# Fitting a nanobody to an SCP-2 family protein

A tryptophan sits in one of the helices of our site, with phenylalanines, tyrosines and leucines nearby and charged residues around them. The target is an SCP-2 sterol transfer family protein from Mycobacteriales, possibly just one domain of it, and the binder is a 120-residue nanobody. All structures and outcomes here are computational predictions, and none has been measured in an experiment.

Target sequence: MSLSDPGWVEKTSRTIQTDPEFSLEARQAVFNFLLESGDHRYVVSFDRGQIAVRPNPTAADAWDFAVRGTADSWNRYLDKSDPDAEYRDVFGMWLQGPMSVTGDIKSRIVLEGDYRKLFANLQPLYVYLSKLQTV

Starting nanobody: QVQLQESGGGLVQAGGSLRLSCAASGSLSDAIVTGWYRQAPGKQRELVAAILRNGLIIYANSVKGRFTISRDNAANTVYLQMNSLKPEDTAVYYCNVLRLKNETSLGNYWGQGTQVTVSS

The predicted pose of the binder on its target:
């Protein structure tokens, strides 16, 4: 599966929405996030267990925080056979990286935006992104 | 501002155990991420283990099953229990805390590090 092909939207949304773990963890979650894979962007909307995904968002499409990566990072994350363990867990990709000269970790993905909303919804976000690996 | 002080490093034979402690100058209850990183000579600093606010714990694959991270909120202390140590675990170990500074900014705090040396 590749985030460069919007076919993943229909393939994944119903399956994840009906997944028991996702349904439980996302039952009270209301937020929008930008999922970016290189030049491909999606606004993913959570509304109390329901998911909507809008490909190719415009400036009028609101989102609270972003999860940004290169196409390579996401392709390796979604490839179950990828040999590099540092691409197997999405928050691992966020936290596992070399220290920059300024002391900042150079992550395989970047989390940015409304951090209060992001960290209030950390569990449903994690479950959603993890379920993308299994569809 | 959070000040972090590591302790518990030292020299140990392969197969041995050490417990690292990190005392924080303030409450860790609002930390987004609390964790341990390590840096071996000539290598970049890498994640060892982290506890996230939602209770998720992440371990580097190289330490899974051997290391255990834990936190004592009453003591404002985070621990790393390191068992079955290998020479490859030799590094300076750093405590890390990530907490919300404001709605769009994070505070990222590091200790000075504690040396762990594992002899064969």
């Amino acid at each position: 599966m590749s985030l460069s092909d919007p076919g993943w939207v229909e393939k994944t949304s119903r399956t994840i929405q009906t997944d028991p773990e996702f349904s439980l963890e996302a039952r009270q979650a209301v937020f929008n996030f930008l999922l970016e894979s290189g030049d491909h962007r999606y606004v993913v909307s959570f509304d109390r267990g329901q998911i909507a995904v809008r490909p190719n968002p415009t400036a009028a499409d609101a989102w609270d925080f972003a999860v940004r990566g290169t196409a390579d990072s996401w392709n390796r994350y979604l490839d179950k056979s990828d040999p590099d363990a540092e691409y197997r867990d999405v928050f691992g990709m966020w936290l596992q990286g070399p220290m920059s000269v300024t002391g900042d970790i150079k992550s395989r993905i970047v989390l940015e935006g409304d951090y209060r909303k992001l960290f209030a919804n950390l569990q449903p976000l994690y479950v959603y992104l993890s379920k993308l690996q299994t569809v | 501002q959070v000040q972090l002080q590591e302790s518990g490093g030292g020299l140990v034979q392969a197969g041995g155990s050490l417990r690292l402690s990190c005392a924080a100058s303030g409450s860790l209850s609002d930390a987004i991420v609390t964790g341990w990183y390590r840096q071996a000579p000539g290598k970049q600093r890498e994640l060892v283990a982290a506890i996230l606010r939602n209770g998720l714990i992440i371990y580097a694959n190289s330490v899974k099953g051997r290391f255990t991270i834990s936190r004592d909120n009453a003591a404002n202390t985070v621990y790393l229990q390191m068992n079955s140590l290998k020479p490859e675990d030799t590094a300076v170990y750093y405590c890390n805390v990530l907490r919300l500074k404001n709605e769009t900014s994070l505070g990222n705090y590091w200790g000075q590090g504690t040396q762990v040396t594992v002899s064969s």

Numbering runs sequentially along each chain and follows no antibody scheme. Our tryptophan is the target's W94, and the nanobody approaches its surroundings with all three CDR loops and some framework. Each round makes a replacement in the nanobody and compares it with the baseline, the best design so far.

## Round 1: Y59I

We begin in CDR2 with Y59I, and the modelled interaction gets stronger. The tyrosine only grazes the target's Q96, and isoleucine makes no steady contact, so the contacts don't explain the gain. I59 joins the baseline.

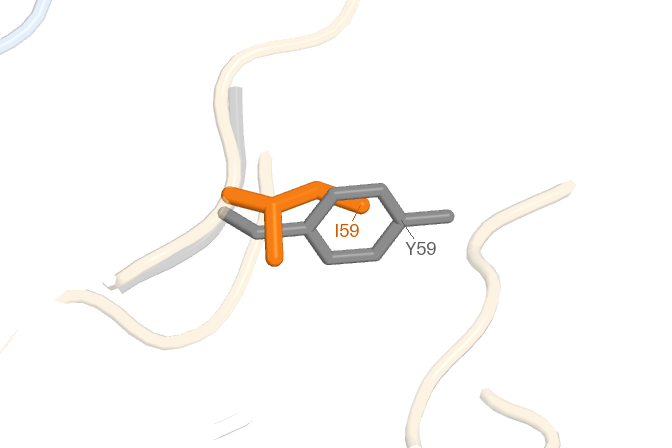
Y59I, with the old side chain in gray and the new in orange; target residues, blue in these close-ups, are too distant to appear here. Each close-up shows one of several predicted models, with close polar atoms joined by dashes; a bond that most other predictions lack is treated as absent in the text.

## Round 2: L52G

L52G, also in CDR2, is predicted to be deleterious. Leucine rests against the target's F91, while glycine has no side chain to offer. The pose shifts, taking the binder's V33 off target W94 and L95, and its N54 off target L122. The leucine probably helps seat the nanobody, and we keep it.

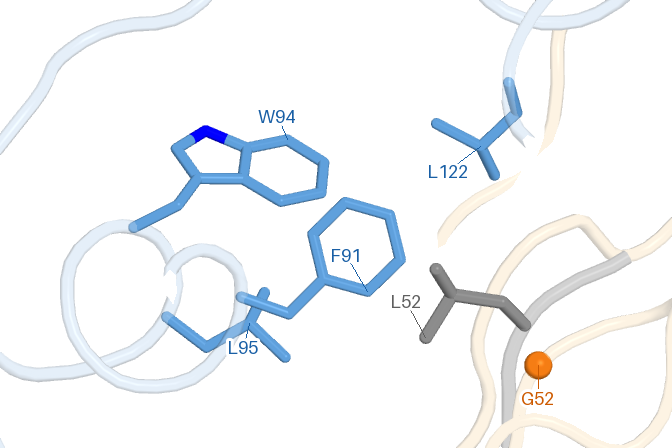
L52G with target residues F91, W94, L95 and L122.

## Round 3: L100A

In CDR3, L100A scores far below the baseline. Leucine lies against the target's Y115 and R116, and alanine seems too short to reach them. The binder's E103 also ends up near target D114, a like charge, and its W110 loses target M99.

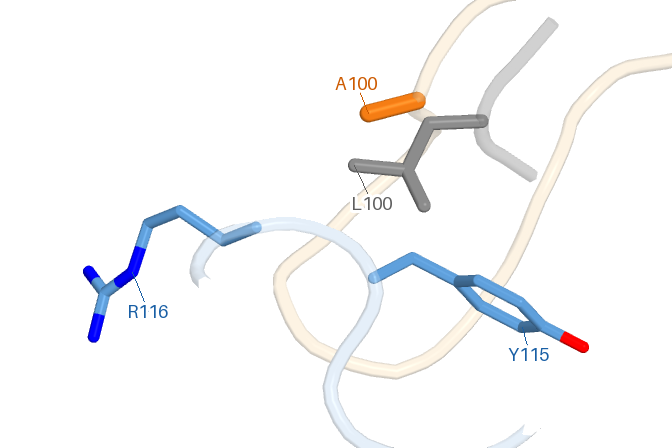
L100A with target residues Y115 and R116.

## Round 4: V33F

V33F, in CDR1, is predicted to be very harmful. Valine nestles against the target's W94 and L95, but with phenylalanine the complex cannot be modelled confidently. We have no reliable new contacts to read, though the ring may simply be too large.

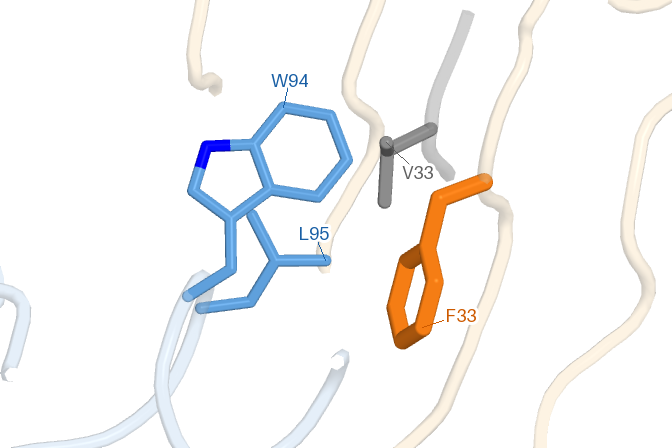
V33F with target residues W94 and L95.

## Round 5: L56G

With L56G in CDR2, the modelled interaction gets much weaker. Leucine contacts the target's F91 and Y126, and without it no dependable pose emerges. Losing nonpolar cover for these rings is a plausible cause, as is the added flexibility of glycine.

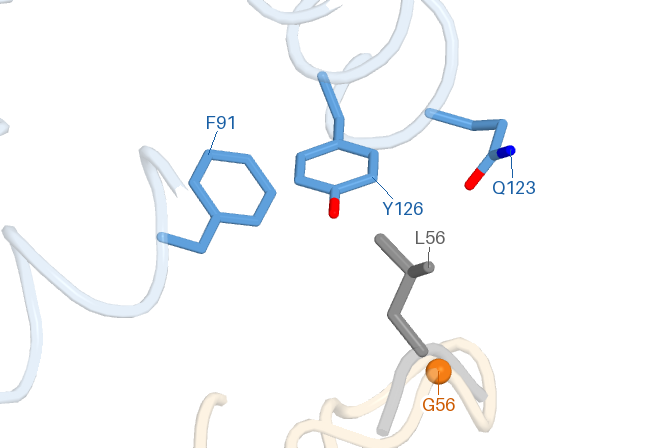
L56G laid onto the earlier design's pose, with target residues F91, Q123 and Y126.

## Round 6: I32R

Back in CDR1, I32R is predicted to be strongly deleterious. Arginine touches the target's F119, as isoleucine does, but brings a positive charge close to target R116. Repulsion may be why the pose moves. Despite new contacts elsewhere, the binder's V33 leaves target W94 and L95, and its Y37 loses a hydrogen bond to the L95 backbone.

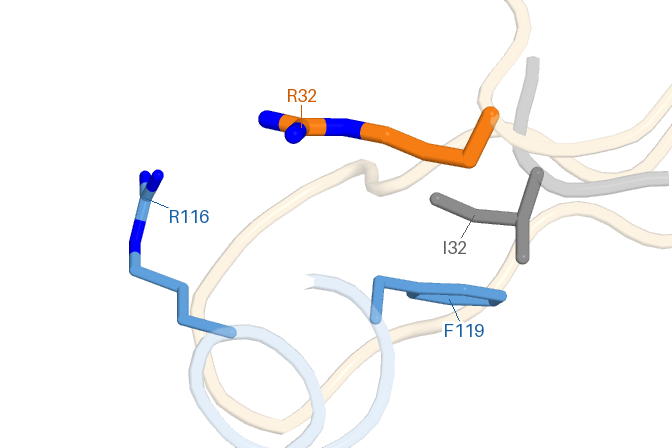
I32R with target residues R116 and F119.

## Round 7: I32Y

At the same position, I32Y is predicted to be neutral. Tyrosine keeps the target's F119 and also reaches Y115. Meanwhile, the binder's V33 and L98 trade target W94 for F119 and M99, respectively. An uncharged ring apparently fits, with no net gain, so isoleucine stays.

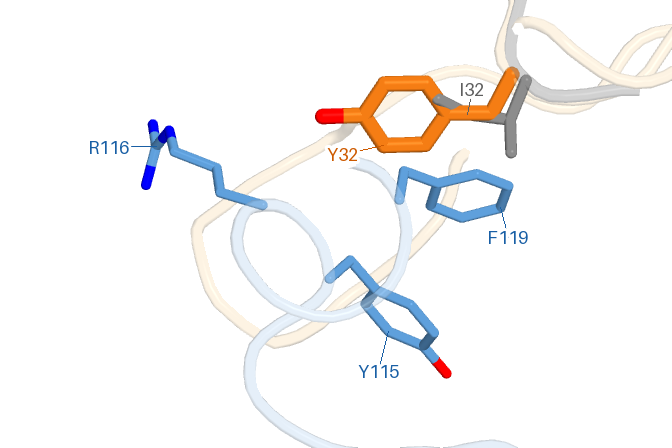
I32Y with target residues Y115, R116 and F119.

## Round 8: I58N

I58N, in CDR2, scores about level with the baseline. Isoleucine leans on the target's F91, whereas asparagine only brushes D89, F91, G92 and L95. A large nonpolar side chain seems dispensable here, but the replacement is not carried forward.

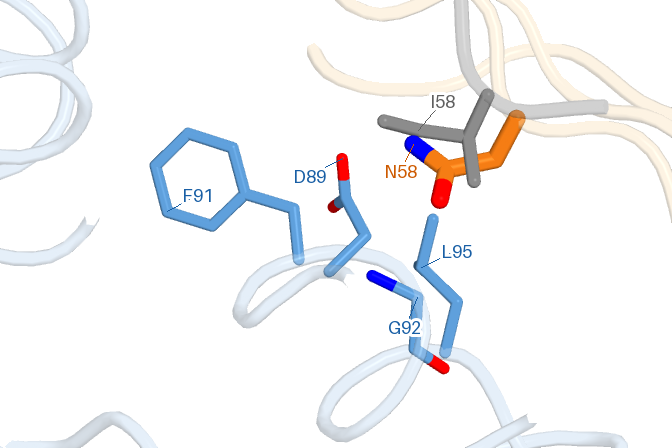
I58N with target residues D89, F91, G92 and L95.

## Round 9: N108F

For N108F in CDR3, the prediction is a much weaker interaction. Asparagine skims the target's G103, and phenylalanine finds no steady partner. Elsewhere, the binder's L100 gains target F119 while its N54 loses target L122. These changes hardly account for so large a drop.

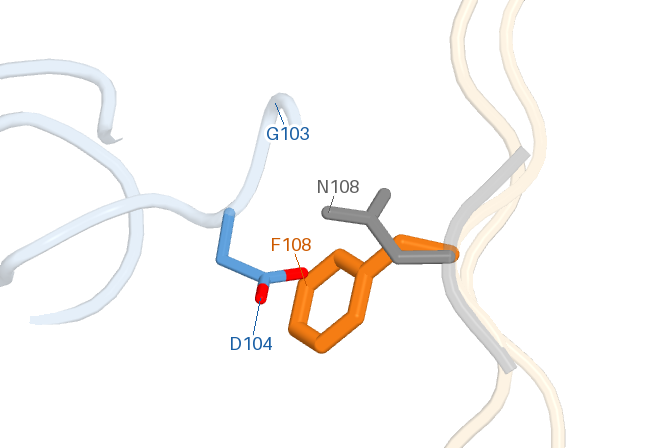
N108F with target residues G103 and D104.

## Round 10: I58T

I58T is predicted to be beneficial. In place of isoleucine's contact with target F91, threonine sits against G92 and hydrogen-bonds to both its backbone and D89. Its short reach probably positions a hydroxyl for bonds that asparagine doesn't make. Although the binder's R45 and W110 let go of target M99, the baseline becomes I58T+Y59I.

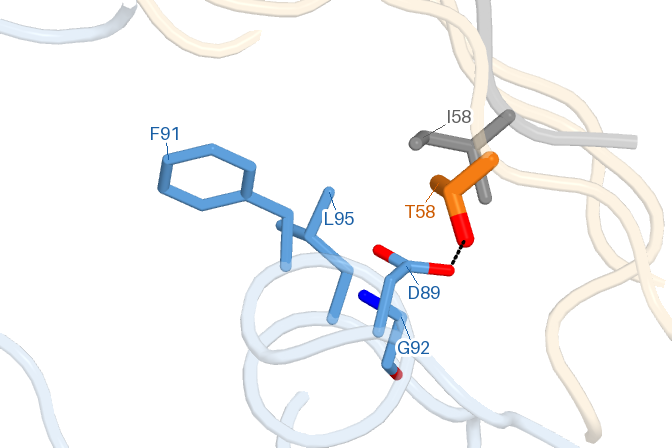
I58T with target residues D89, F91, G92 and L95.

## Round 11: E103P

E103P, in CDR3, leaves the modelled interaction far weaker. Both residues form a backbone hydrogen bond with the target's Y115 and lie against R116, but only glutamate makes a salt bridge to that arginine. The lost charge may matter, and proline may also strain the loop.

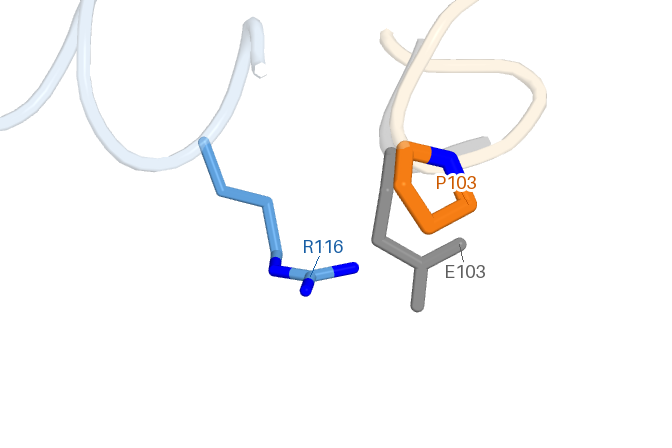
E103P with target residue R116.

## Round 12: T104V

Next door, T104V is predicted to be highly deleterious. Threonine and valine are similar in shape, and both only graze the target's G113 and Y115, so the contacts offer no explanation. The hydroxyl might support the loop itself.

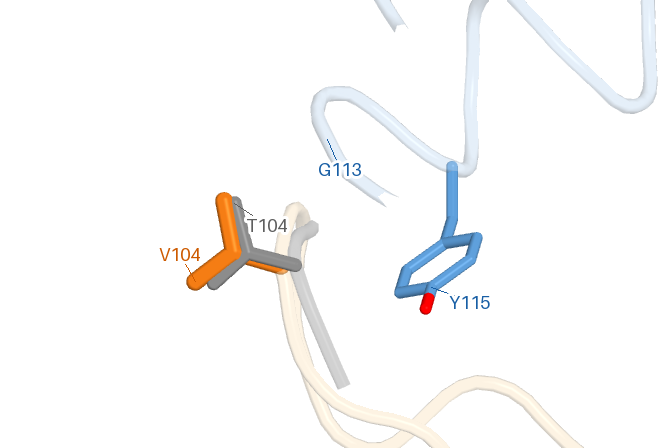
T104V with target residues G113 and Y115.

## Round 13: L100V

L100V scores below the baseline. Like leucine, valine touches the target's Y115 and R116. However, the binder's E103 loses its packing and salt bridge with R116, and its L106 leaves target F119. A new hydrogen bond from binder N61 to target E86 evidently doesn't compensate. Together with alanine, this suggests that leucine's length matters.

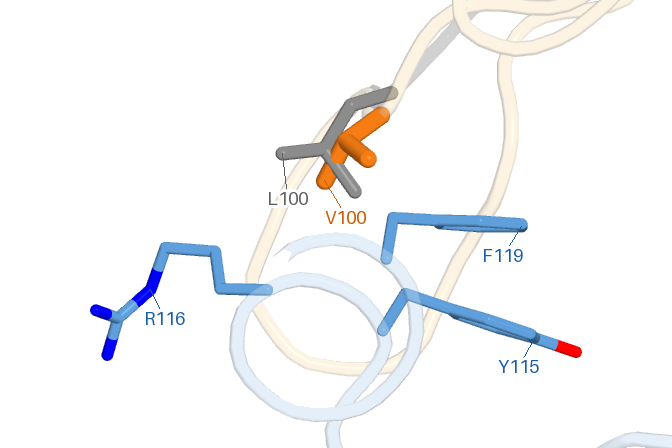
L100V with target residues Y115, R116 and F119.

## Round 14: R53E

Reversing a CDR2 charge with R53E is predicted to be harmless, though no help. Arginine brushes the target's F119 and A120, and glutamate brushes F119 and L122. The binder's L106 loses target F119 at no apparent cost. We keep the baseline.

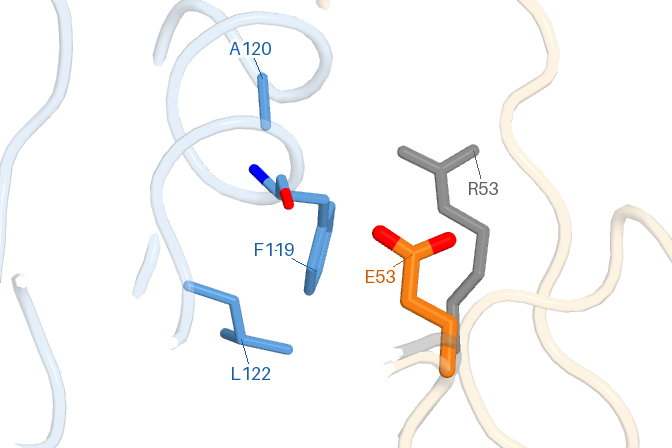
R53E with target residues F119, A120 and L122.

## Round 15: R53L

R53L likewise leaves the modelled interaction about unchanged. Leucine makes only glancing contact with the target's F119 and L122, while the binder's E103 slips off target R116 and nears D114. Positive, negative and nonpolar residues fare alike, so position 53 seems peripheral, and arginine stays.

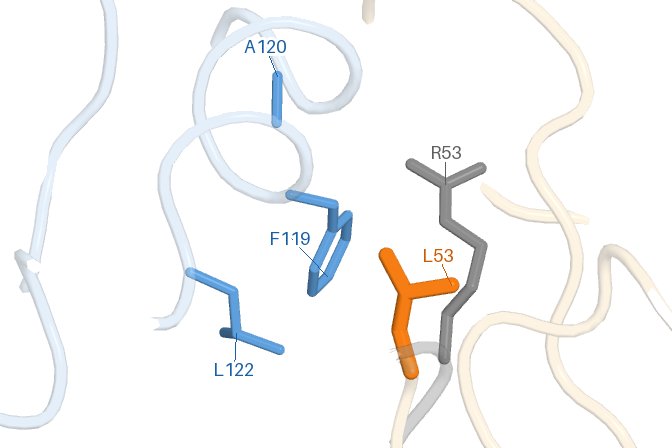
R53L with target residues F119, A120 and L122.

## Round 16: I32V

I32V scores above the baseline. Valine keeps isoleucine's contact with the target's F119. The binder's V33 moves from target W94 to F119, and its L106 loses F119. The smaller side chain may let CDR1 settle more snugly, but V33 makes the same move with tyrosine at 32, so that move alone can't explain the gain. We carry V32 forward.

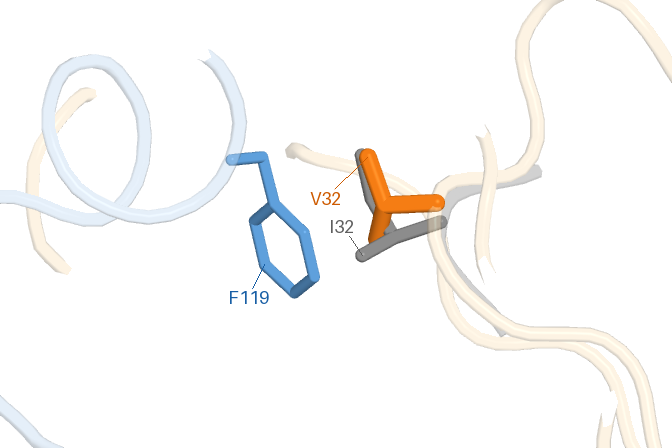
I32V with target residue F119.

## What this target wants

The best design is I32V+I58T+Y59I. It scores far above the start, and its interface is predicted with confidence.

Final nanobody: QVQLQESGGGLVQAGGSLRLSCAASGSLSDAVVTGWYRQAPGKQRELVAAILRNGLITIANSVKGRFTISRDNAANTVYLQMNSLKPEDTAVYYCNVLRLKNETSLGNYWGQGTQVTVSS

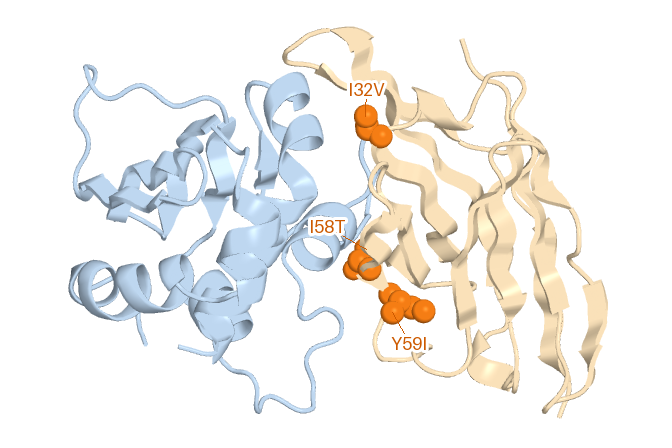
The final complex, with the target in pale blue, the binder in pale orange and the side chains that differ from the start as orange spheres.

The predictions favor aliphatic side chains sized to the target's aromatic surface. That means valines at binder positions 32 and 33, against target F119 and L95, and leucines at 52 and 56, against target F91 and L122. Leucine is also preferred at 100, against target Y115 and R116.

Near target D89 and G92, the models favor threonine at 58 for its hydrogen bonds. They also prefer I59, T104 and N108 in the binder, for less clear reasons. Binder E103 is favored over proline, though its salt bridge is absent from the final model. Position 53 tolerates varied chemistry.

Framework residues such as the binder's Y37 and L47 extend the interface around target L95, and CDR3's L106 meets our tryptophan, but none of these is varied here.

Finally, the predictions argue against positive charge at binder position 32, a bulky ring at 33 or 108, and shortening the leucines at 52, 56 and 100.